# Substitutions in a nanobody against a bacterial cupin

The binder covers a patch of strands and loops on a bacterial cupin, where charged side chains lie among aromatic and aliphatic ones. Every structure and binding outcome here comes from computation, not from an assay.

Target sequence: MAKKIDSPSKVECVGNKPKIIQEYIGLVNSQTTDLSIAQMDSPGGWSEPGQRPEFDEYTLVLNGRLKVETEDEIIYVNKGEAIITYSGEWVRYSTPEKDGAQYVAVCMPAFRPETAHRDDPAVL

Starting nanobody: EVKLVESGGGLVQPGGSLRLSCAASGSISSLLLIGWYRQTPGKQRDLVADITSSGDTAYGDSVKGRFTISRDNTKNTVYLQMNSLKPEDTAVYYCYGRGRGLKEYWGQGTQVTVSS

Backbone model:
């Protein structure tokens, strides 16, 4: 049987500026473990600590531009583009430009704070 | 190992132009990203502009449309063309580079002063 999600759970984020995270599907909002789906609204000049997650993450950029750093790559992901980041690999996200970004992130398995393995906040 | 050296700072009148250079001692192509930050006394460093090894650029809000970053791999140098300068652009400008393996490099900084 289908399960309708009427509204997301709003989650505060880490980082240098407030970012809006709306989890539609995942551990918090729907008790889903296989994956999570969240929409992010990151302001211009936003950044967060790097992480080595225990999940794969699939990100689709809806508006603006997302900067994605790994140990050996730096990639700008534009509106209408997507990126896959893999479990166990270091990654740091930011939205350095004025308009920030709106994007959807799917994590497999579902996002947990303890599986993100973020660097200390002083390492931005 | 990469060493970054800034040049081209100085005193300029409002509405004027200035060109900063950042010369790298190692190959600039070994950097994933190179760019410029600026700092006023008592404040944190703010992004001014950066450019990736593939040529993608990003600019801070207050400088977009007035400043242009470019690179010359043959001269191993990155440039910041600063036009329509304003007093609020007064700062120390630092060259920044990000290499593989999370390595980061900072220059010593060059002063830019915009004053009537």
């Amino acid at each position: 049987m289908a399960k309708k999600i009427d509204s997301p759970s709003k989650v505060e984020c880490v980082g240098n500026k407030p970012k809006i995270i709306q989890e539609y599907i995942g551990l918090v909002n729907s008790q889903t473990t296989d994956l999570s789906i969240a929409q992010m609204d990151s302001p211009g000049g936003w950044s967060e600590p790097g992480q080595r997650p225990e999940f794969d993450e699939y990100t689709l950029v809806l508006n603006g531009r997302l900067k994605v750093e790994t140990e050996d790559e730096i990639i700008y992901v534009n509106k209408g583009e997507a990126i896959i980041t893999y479990s166990g690999e270091w990654v740091r996200y930011s939205t350095p430009e004025k308009d920030g970004a709106q994007y959807v992130a799917v994590c497999m398995p579902a996002f947990r704070p303890e599986t993100a393995h973020r660097d200390d906040p002083a390492v931005l | 190992e990469v060493k970054l050296v800034e040049s081209g700072g100085g005193l300029v009148q409002p509405g004027g132009s200035l060109r900063l250079s950042c010369a790298a001692s190692g190959s600039i192509s070994s950097l994933l990203l190179i760019g410029w930050y600026r700092q006023t006394p008592g404040k944190q460093r703010d992004l001014v502009a950066d450019i990736t090894s593939s040529g993608d650029t990003a600019y801070g809000d207050s400088v977009k449309g007035r400043f242009t970053i470019s690179r010359d791999n043959t001269k191993n140098t990155v440039y910041l063309q600063m036009n329509s300068l304003k007093p609020e652009d007064t700062a120390v400008y630092y060259c920044y580079g990000r290499g593989r393996g999370l390595k980061e490099y900072w220059g010593q900084g060059t002063q830019v002063t915009v004053s009537s």

Residues are numbered sequentially along each chain, not by an antibody scheme. Each trial modifies the reference, meaning the best design so far, and is compared with it.

## Trial 1: histidine in place of Leu32, leucine in place of Asp50

Q: Could these substitutions cost the binder some of its grip?

A: Yes, the predicted grip loosens greatly, and no reliable pose emerges. In the reference, Leu32 of CDR1 rests against the target's Asp72, Glu73 and Ile74. Asp50 of CDR2 forms a salt bridge with the target's Lys67 and a hydrogen bond with its Tyr76. Leucine can make neither bond, although either substitution could be responsible.

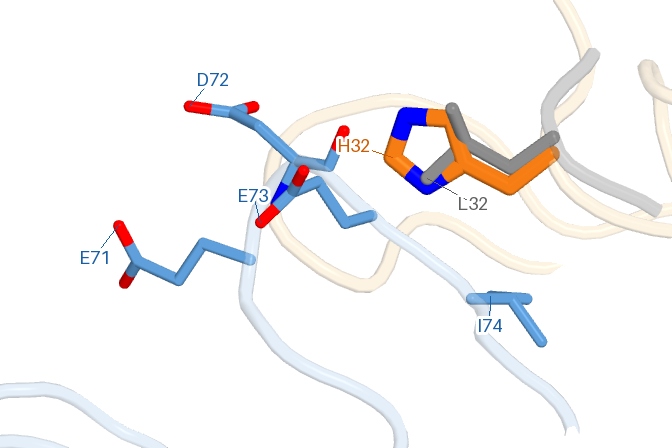
Histidine in place of Leu32, overlaid on the earlier pose near target Glu71 to Ile74, with the old side chain gray, the new one orange and target residues blue. Dashes in these pictures mark polar contacts in a single prediction; some don't hold up in repeat predictions, and the text doesn't count them.

## Trial 2: phenylalanine in place of Asp56

Q: Does binding survive this substitution intact?

A: No, predicted binding weakens sharply. Asp56 of CDR2 lies against the target's Tyr76. A second ring might seem a natural partner, but the variant cannot be placed with confidence, perhaps because phenylalanine is too bulky here.

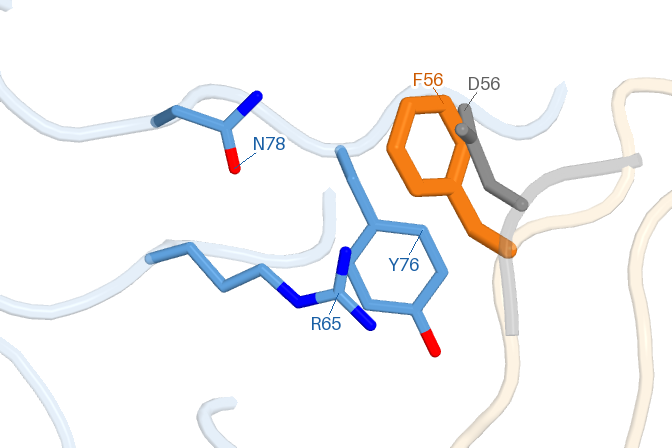
Phenylalanine in place of Asp56, with target Arg65, Tyr76 and Asn78.

## Trial 3: leucine in place of Asp56, aspartate in place of Gly101

Q: Is it correct that this variant outperforms the reference?

A: Incorrect; it is predicted to underperform badly, with no dependable pose. In the reference, Gly101 of CDR3 hydrogen-bonds backbone to backbone with the target's Glu71. Aspartate may restrict that backbone or repel the acidic loop, while leucine may suit the spot beside target Tyr76 poorly. The effects cannot be separated.

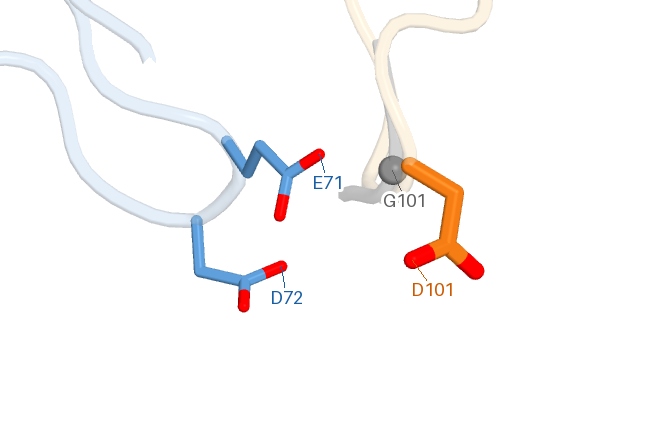
Aspartate in place of Gly101, with target Glu71 and Asp72.

## Trial 4: glutamate in place of Asp50

Q: Does this substitution make the association less stable?

A: No, the modelled association becomes more stable. Glu50 keeps the salt bridge to target Lys67 and the hydrogen bond to target Tyr76, and its extra methylene may let it reach them more comfortably. Elsewhere, the binder's Arg98 no longer sits near the like-charged target Arg92. The Glu50 design becomes the reference.

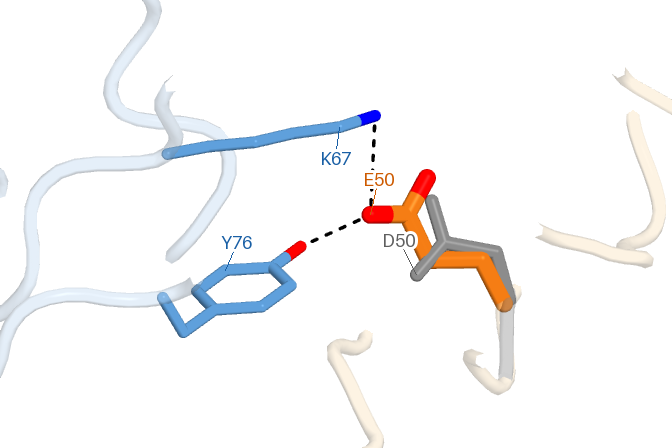
Glutamate in place of Asp50, with target Lys67 and Tyr76.

## Trial 5: threonine in place of Asp56

Q: I'm deciding whether to order this variant. Does it bind better or worse?

A: Neither, predicted binding is about the same. Asp56 now only grazes the target's Arg65 and Tyr76, whereas threonine settles against Tyr76. A compact side chain seems acceptable here, charged or not. The reference keeps Asp56.

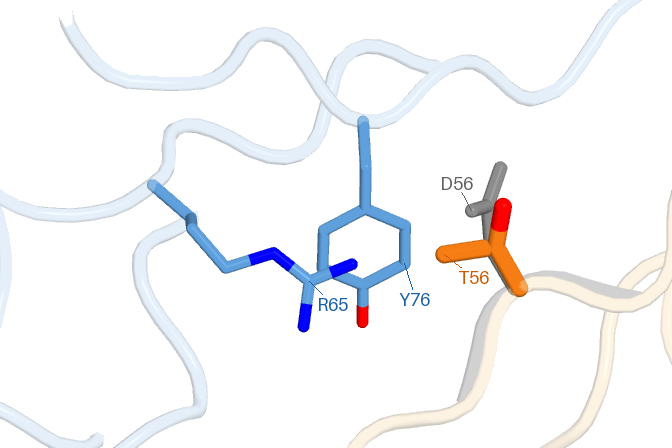
Threonine in place of Asp56, with target Arg65 and Tyr76.

## Trial 6: lysine in place of Arg98

Q: True or false: this variant binds less tightly than the reference.

A: True, it is predicted to bind less tightly. Arg98 of CDR3 forms a salt bridge with target Glu69, leans on Ile74 and hydrogen-bonds to the backbone of Thr70 and Glu71. Lysine keeps the first two interactions, loses the backbone bonds and sits near the target's positive Arg92. The binder's Arg100 gains a salt bridge to target Asp72 while other contacts there disappear. Arginine's branched, hydrogen-bonding tip probably matters beyond its charge, and Arg98 stays.

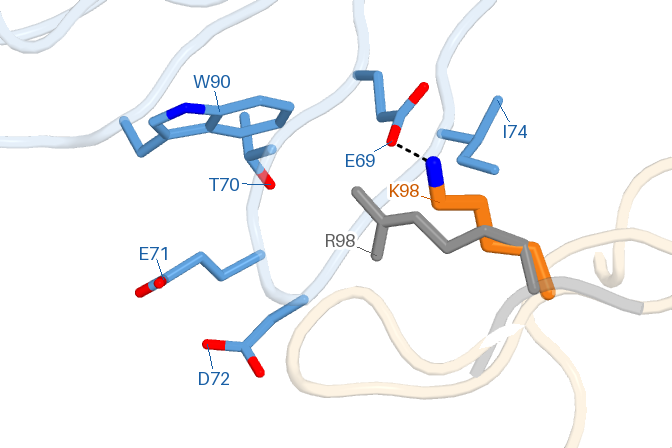
Lysine in place of Arg98, with target Glu69 to Asp72, Ile74 and Trp90.

## Trial 7: tyrosine in place of Leu33

Q: Could this substitution cost the binder some of its grip?

A: Yes, the computed grip loosens considerably. Leu33 of CDR1 touches target Ile74. Tyrosine also reaches Lys67 and Glu69, hydrogen-bonding to the latter, and the binder's Glu104 gains a salt bridge to target Arg92. However, the binder's Arg98 leaves Ile74 and approaches Arg92, while its Ala58 and Lys64 lose target Glu97. The ring may gain contacts by displacing more useful ones.

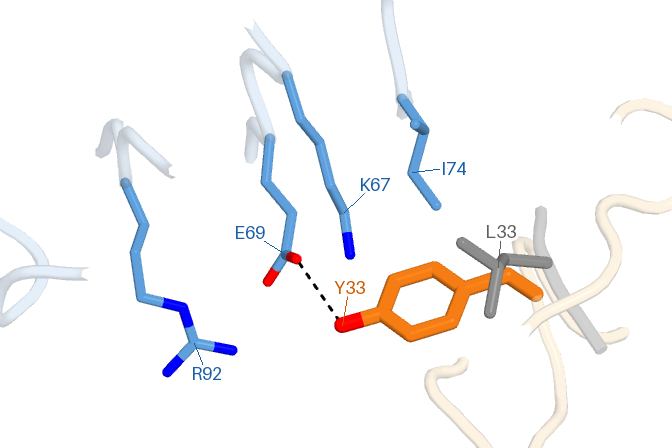
Tyrosine in place of Leu33, with target Lys67, Glu69, Ile74 and Arg92.

## Trial 8: glutamine in place of Glu104

Q: Does binding survive this substitution intact?

A: Yes, predicted binding is essentially intact. Glu104 of CDR3 only brushes target Arg92, and glutamine makes no lasting contact, so this charge appears to contribute little. The reference keeps Glu104.

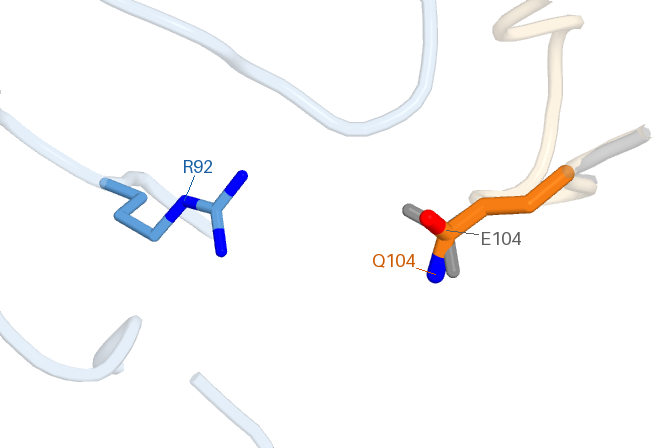
Glutamine in place of Glu104, with target Arg92.

## Trial 9: glutamine in place of Glu50, phenylalanine in place of Leu102

Q: Is it correct that this variant outperforms the reference?

A: Incorrect; its predicted binding is far poorer and its placement uncertain. Glutamine has glutamate's length but cannot form the salt bridge with target Lys67. Leu102 of CDR3 nestles against target Glu71 and Trp90, where a rigid ring may fit less well. Either change could explain the loss.

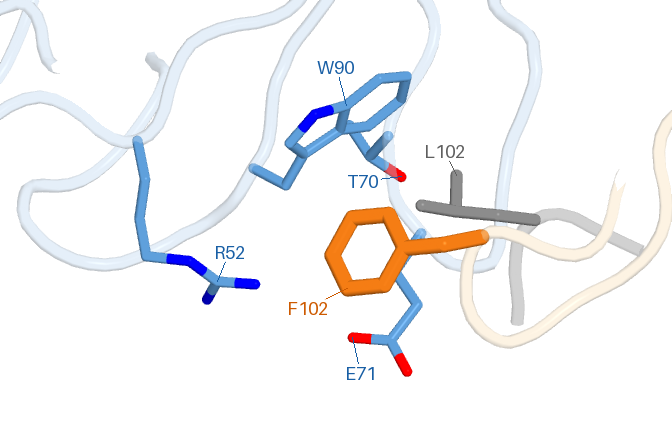
Phenylalanine in place of Leu102, with target Arg52, Thr70, Glu71 and Trp90.

## Trial 10: tyrosine in place of Glu50, aspartate in place of Thr57

Q: Do these substitutions make the association less stable?

A: Yes, the modelled association is much less stable, with no trustworthy pose. Tyrosine removes the charge facing target Lys67. Thr57 of CDR2 bonds to target Arg65 through its backbone, which aspartate could in principle also do. That makes position 50 the likelier cause, though neither change is isolated.

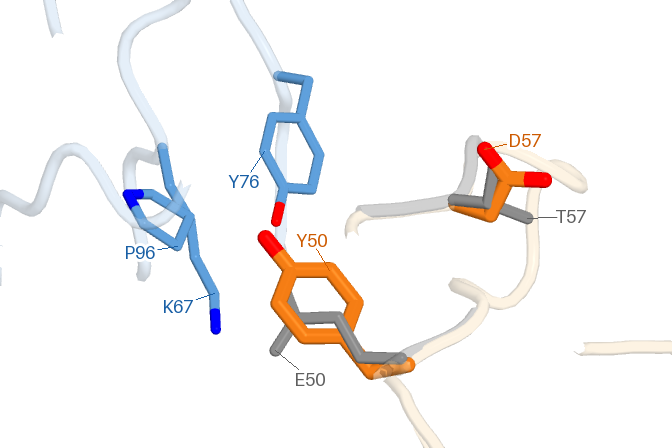
Tyrosine in place of Glu50 and aspartate in place of Thr57, overlaid on the earlier pose with target Lys67, Tyr76 and Pro96.

## Trial 11: aspartate in place of Glu50, phenylalanine in place of Ala58

Q: Before I order this variant, does it bind better or worse?

A: Worse; predicted binding drops. Asp50 still bonds to target Lys67 and Tyr76. In CDR2, Phe58 adds target Pro96 to alanine's contacts with Tyr76 and Glu97, but the binder's Arg100 and Gly101 lose hydrogen bonds to target Asp72. Undoing trial 4 may account for the decline, leaving phenylalanine's own effect unclear.

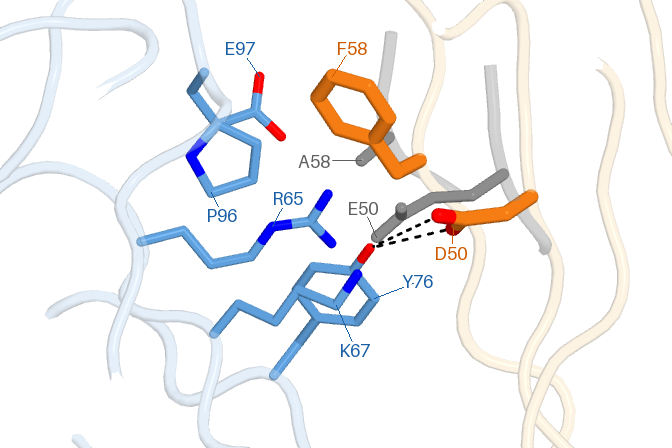
Aspartate in place of Glu50 and phenylalanine in place of Ala58, with target Arg65, Lys67, Tyr76, Pro96 and Glu97.

## Trial 12: tryptophan in place of Glu50, asparagine in place of Tyr59

Q: True or false: this variant binds less tightly than the reference.

A: True, it is predicted to bind far less tightly and finds no convincing pose. Tyr59 of CDR2 only skims target Pro96 and Glu97. Suspicion therefore falls on tryptophan, which puts a large neutral ring where an acid meets target Lys67, though the pair is tested together.

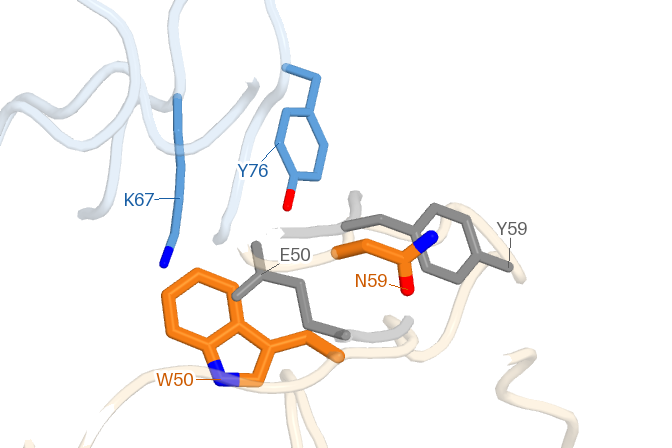
Tryptophan in place of Glu50, from the variant also carrying Asn59, with target Lys67 and Tyr76.

## Trial 13: threonine in place of Asp56, asparagine in place of Tyr59

Q: Could these substitutions cost the binder some of its grip?

A: No, the predicted grip tightens. Thr56 rests on target Tyr76, while Asn59, like tyrosine, hardly meets Pro96 and Glu97. The binder's framework Leu47 gains contact with target Pro96, its Glu50 lies against Lys67, and its Asp61 gains a salt bridge to Lys17, although its Lys64 loses one to Glu97.

Threonine alone changes little in trial 5, so the benefit seems to come from Asn59 or the combination, perhaps by letting the binder settle differently. Both substitutions enter the reference.

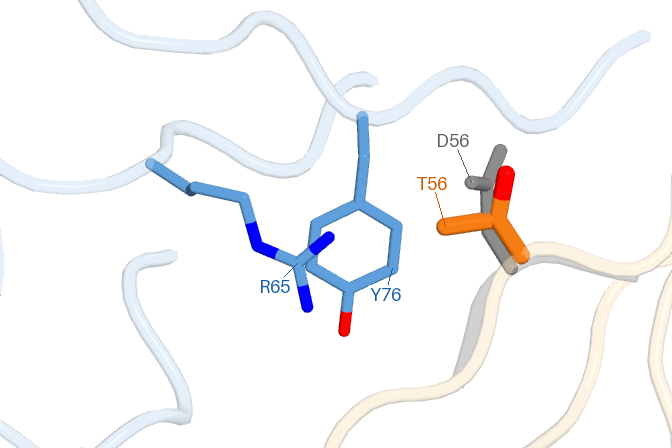
Threonine in place of Asp56, with target Arg65 and Tyr76.

## Trial 14: phenylalanine in place of Glu50

Q: Does binding survive this substitution intact?

A: No, computed binding falls steeply and the pose becomes unreliable. Glu50 both touches and bonds to target Lys67 and Tyr76. Phenylalanine offers surface but neither polar bond, which suggests that packing cannot replace the carboxylate.

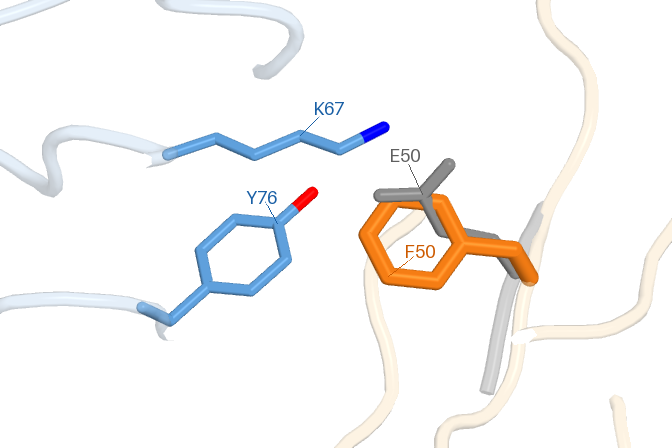
Phenylalanine in place of Glu50, overlaid on the earlier pose with target Lys67 and Tyr76.

## Trial 15: tryptophan in place of Arg98

Q: Is it correct that this variant outperforms the reference?

A: Incorrect; it is predicted to fall far short, with no clear placement. Tryptophan has no charge for target Glu69 and probably cannot reproduce arginine's bonds to the backbone of Thr70 and Glu71.

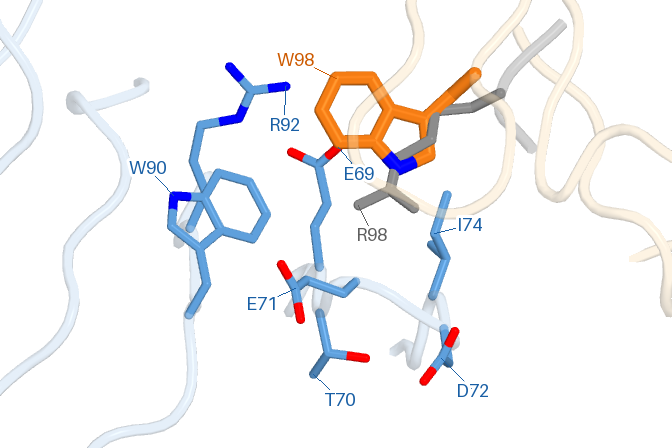
Tryptophan in place of Arg98, with target Glu69 to Asp72, Ile74, Trp90 and Arg92.

## Trial 16: arginine in place of Glu50

Q: Does this substitution make the association less stable?

A: Yes, predicted stability falls sharply, and no credible pose results. Arginine reverses the charge facing target Lys67, presumably turning a salt bridge into repulsion.

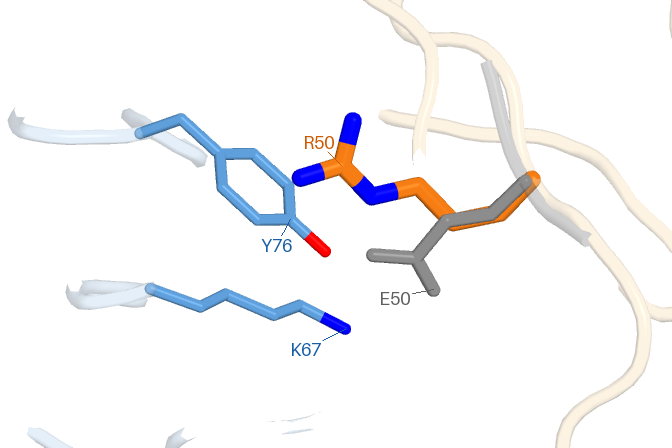
Arginine in place of Glu50, overlaid on the earlier pose with target Lys67 and Tyr76.

## Trial 17: tyrosine in place of Arg98

Q: I'm considering ordering this variant. Does it bind better or worse?

A: Much worse, by prediction, and its position on the target is unresolved. Tyrosine's hydroxyl seems a poor substitute for a group that pairs with target Glu69 and bonds to the adjoining backbone at once.

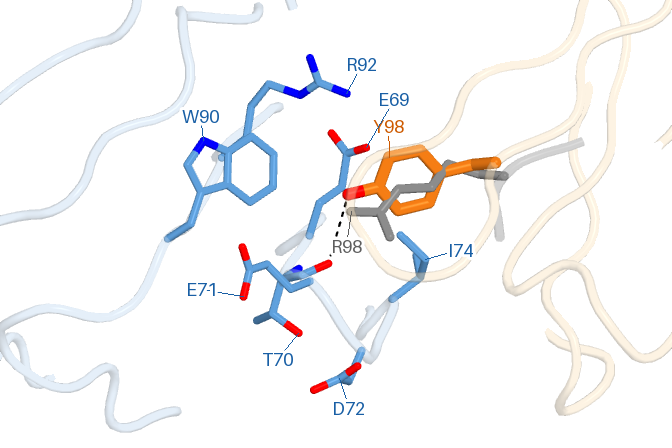
Tyrosine in place of Arg98, with target Glu69 to Asp72, Ile74, Trp90 and Arg92.

## What this target wants from a binder

The best design is that of trial 13, carrying Glu50, Thr56 and Asn59. Its interface is confidently modelled, and its predicted binding is far better than that of the starting nanobody.

Final nanobody: EVKLVESGGGLVQPGGSLRLSCAASGSISSLLLIGWYRQTPGKQRDLVAEITSSGTTANGDSVKGRFTISRDNTKNTVYLQMNSLKPEDTAVYYCYGRGRGLKEYWGQGTQVTVSS

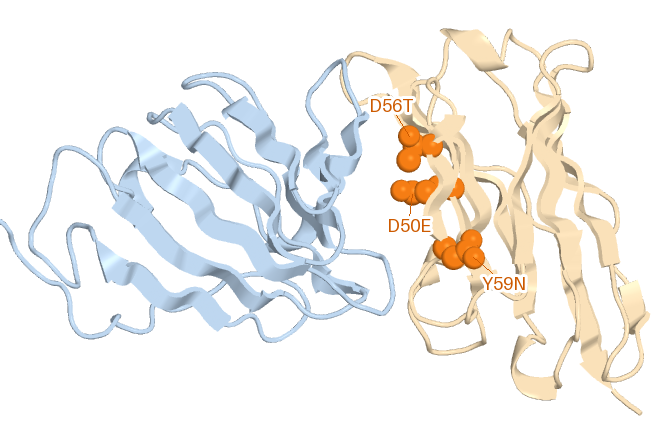
The final complex, with the target pale blue, the binder pale orange and side chains that differ from the start as orange spheres.

The predictions favor two charged anchors on the binder. Position 50 needs an acid, preferably glutamate, for target Lys67 and Tyr76. Position 98 needs arginine for target Glu69 and the neighbouring backbone, and even lysine falls short.

Around these anchors, the favored design keeps leucines at 32 and 33 against target Ile74, at 47 against Pro96 and at 102 against Trp90. Its compact Thr52, Thr56 and Ala58 surround target Tyr76, its Arg100 and Gly101 hold the acidic loop, and its Asp61 pairs with target Lys17. Many of these are not tested singly. Asparagine at 59 is favored alongside Thr56, while the charge at 104 seems dispensable.

The predictions argue against neutralizing or reversing an anchor's charge, and against aromatic rings at binder positions 33, 50, 56 and 98. Added contacts appear to be worth little if they disturb the polar bonds already in place.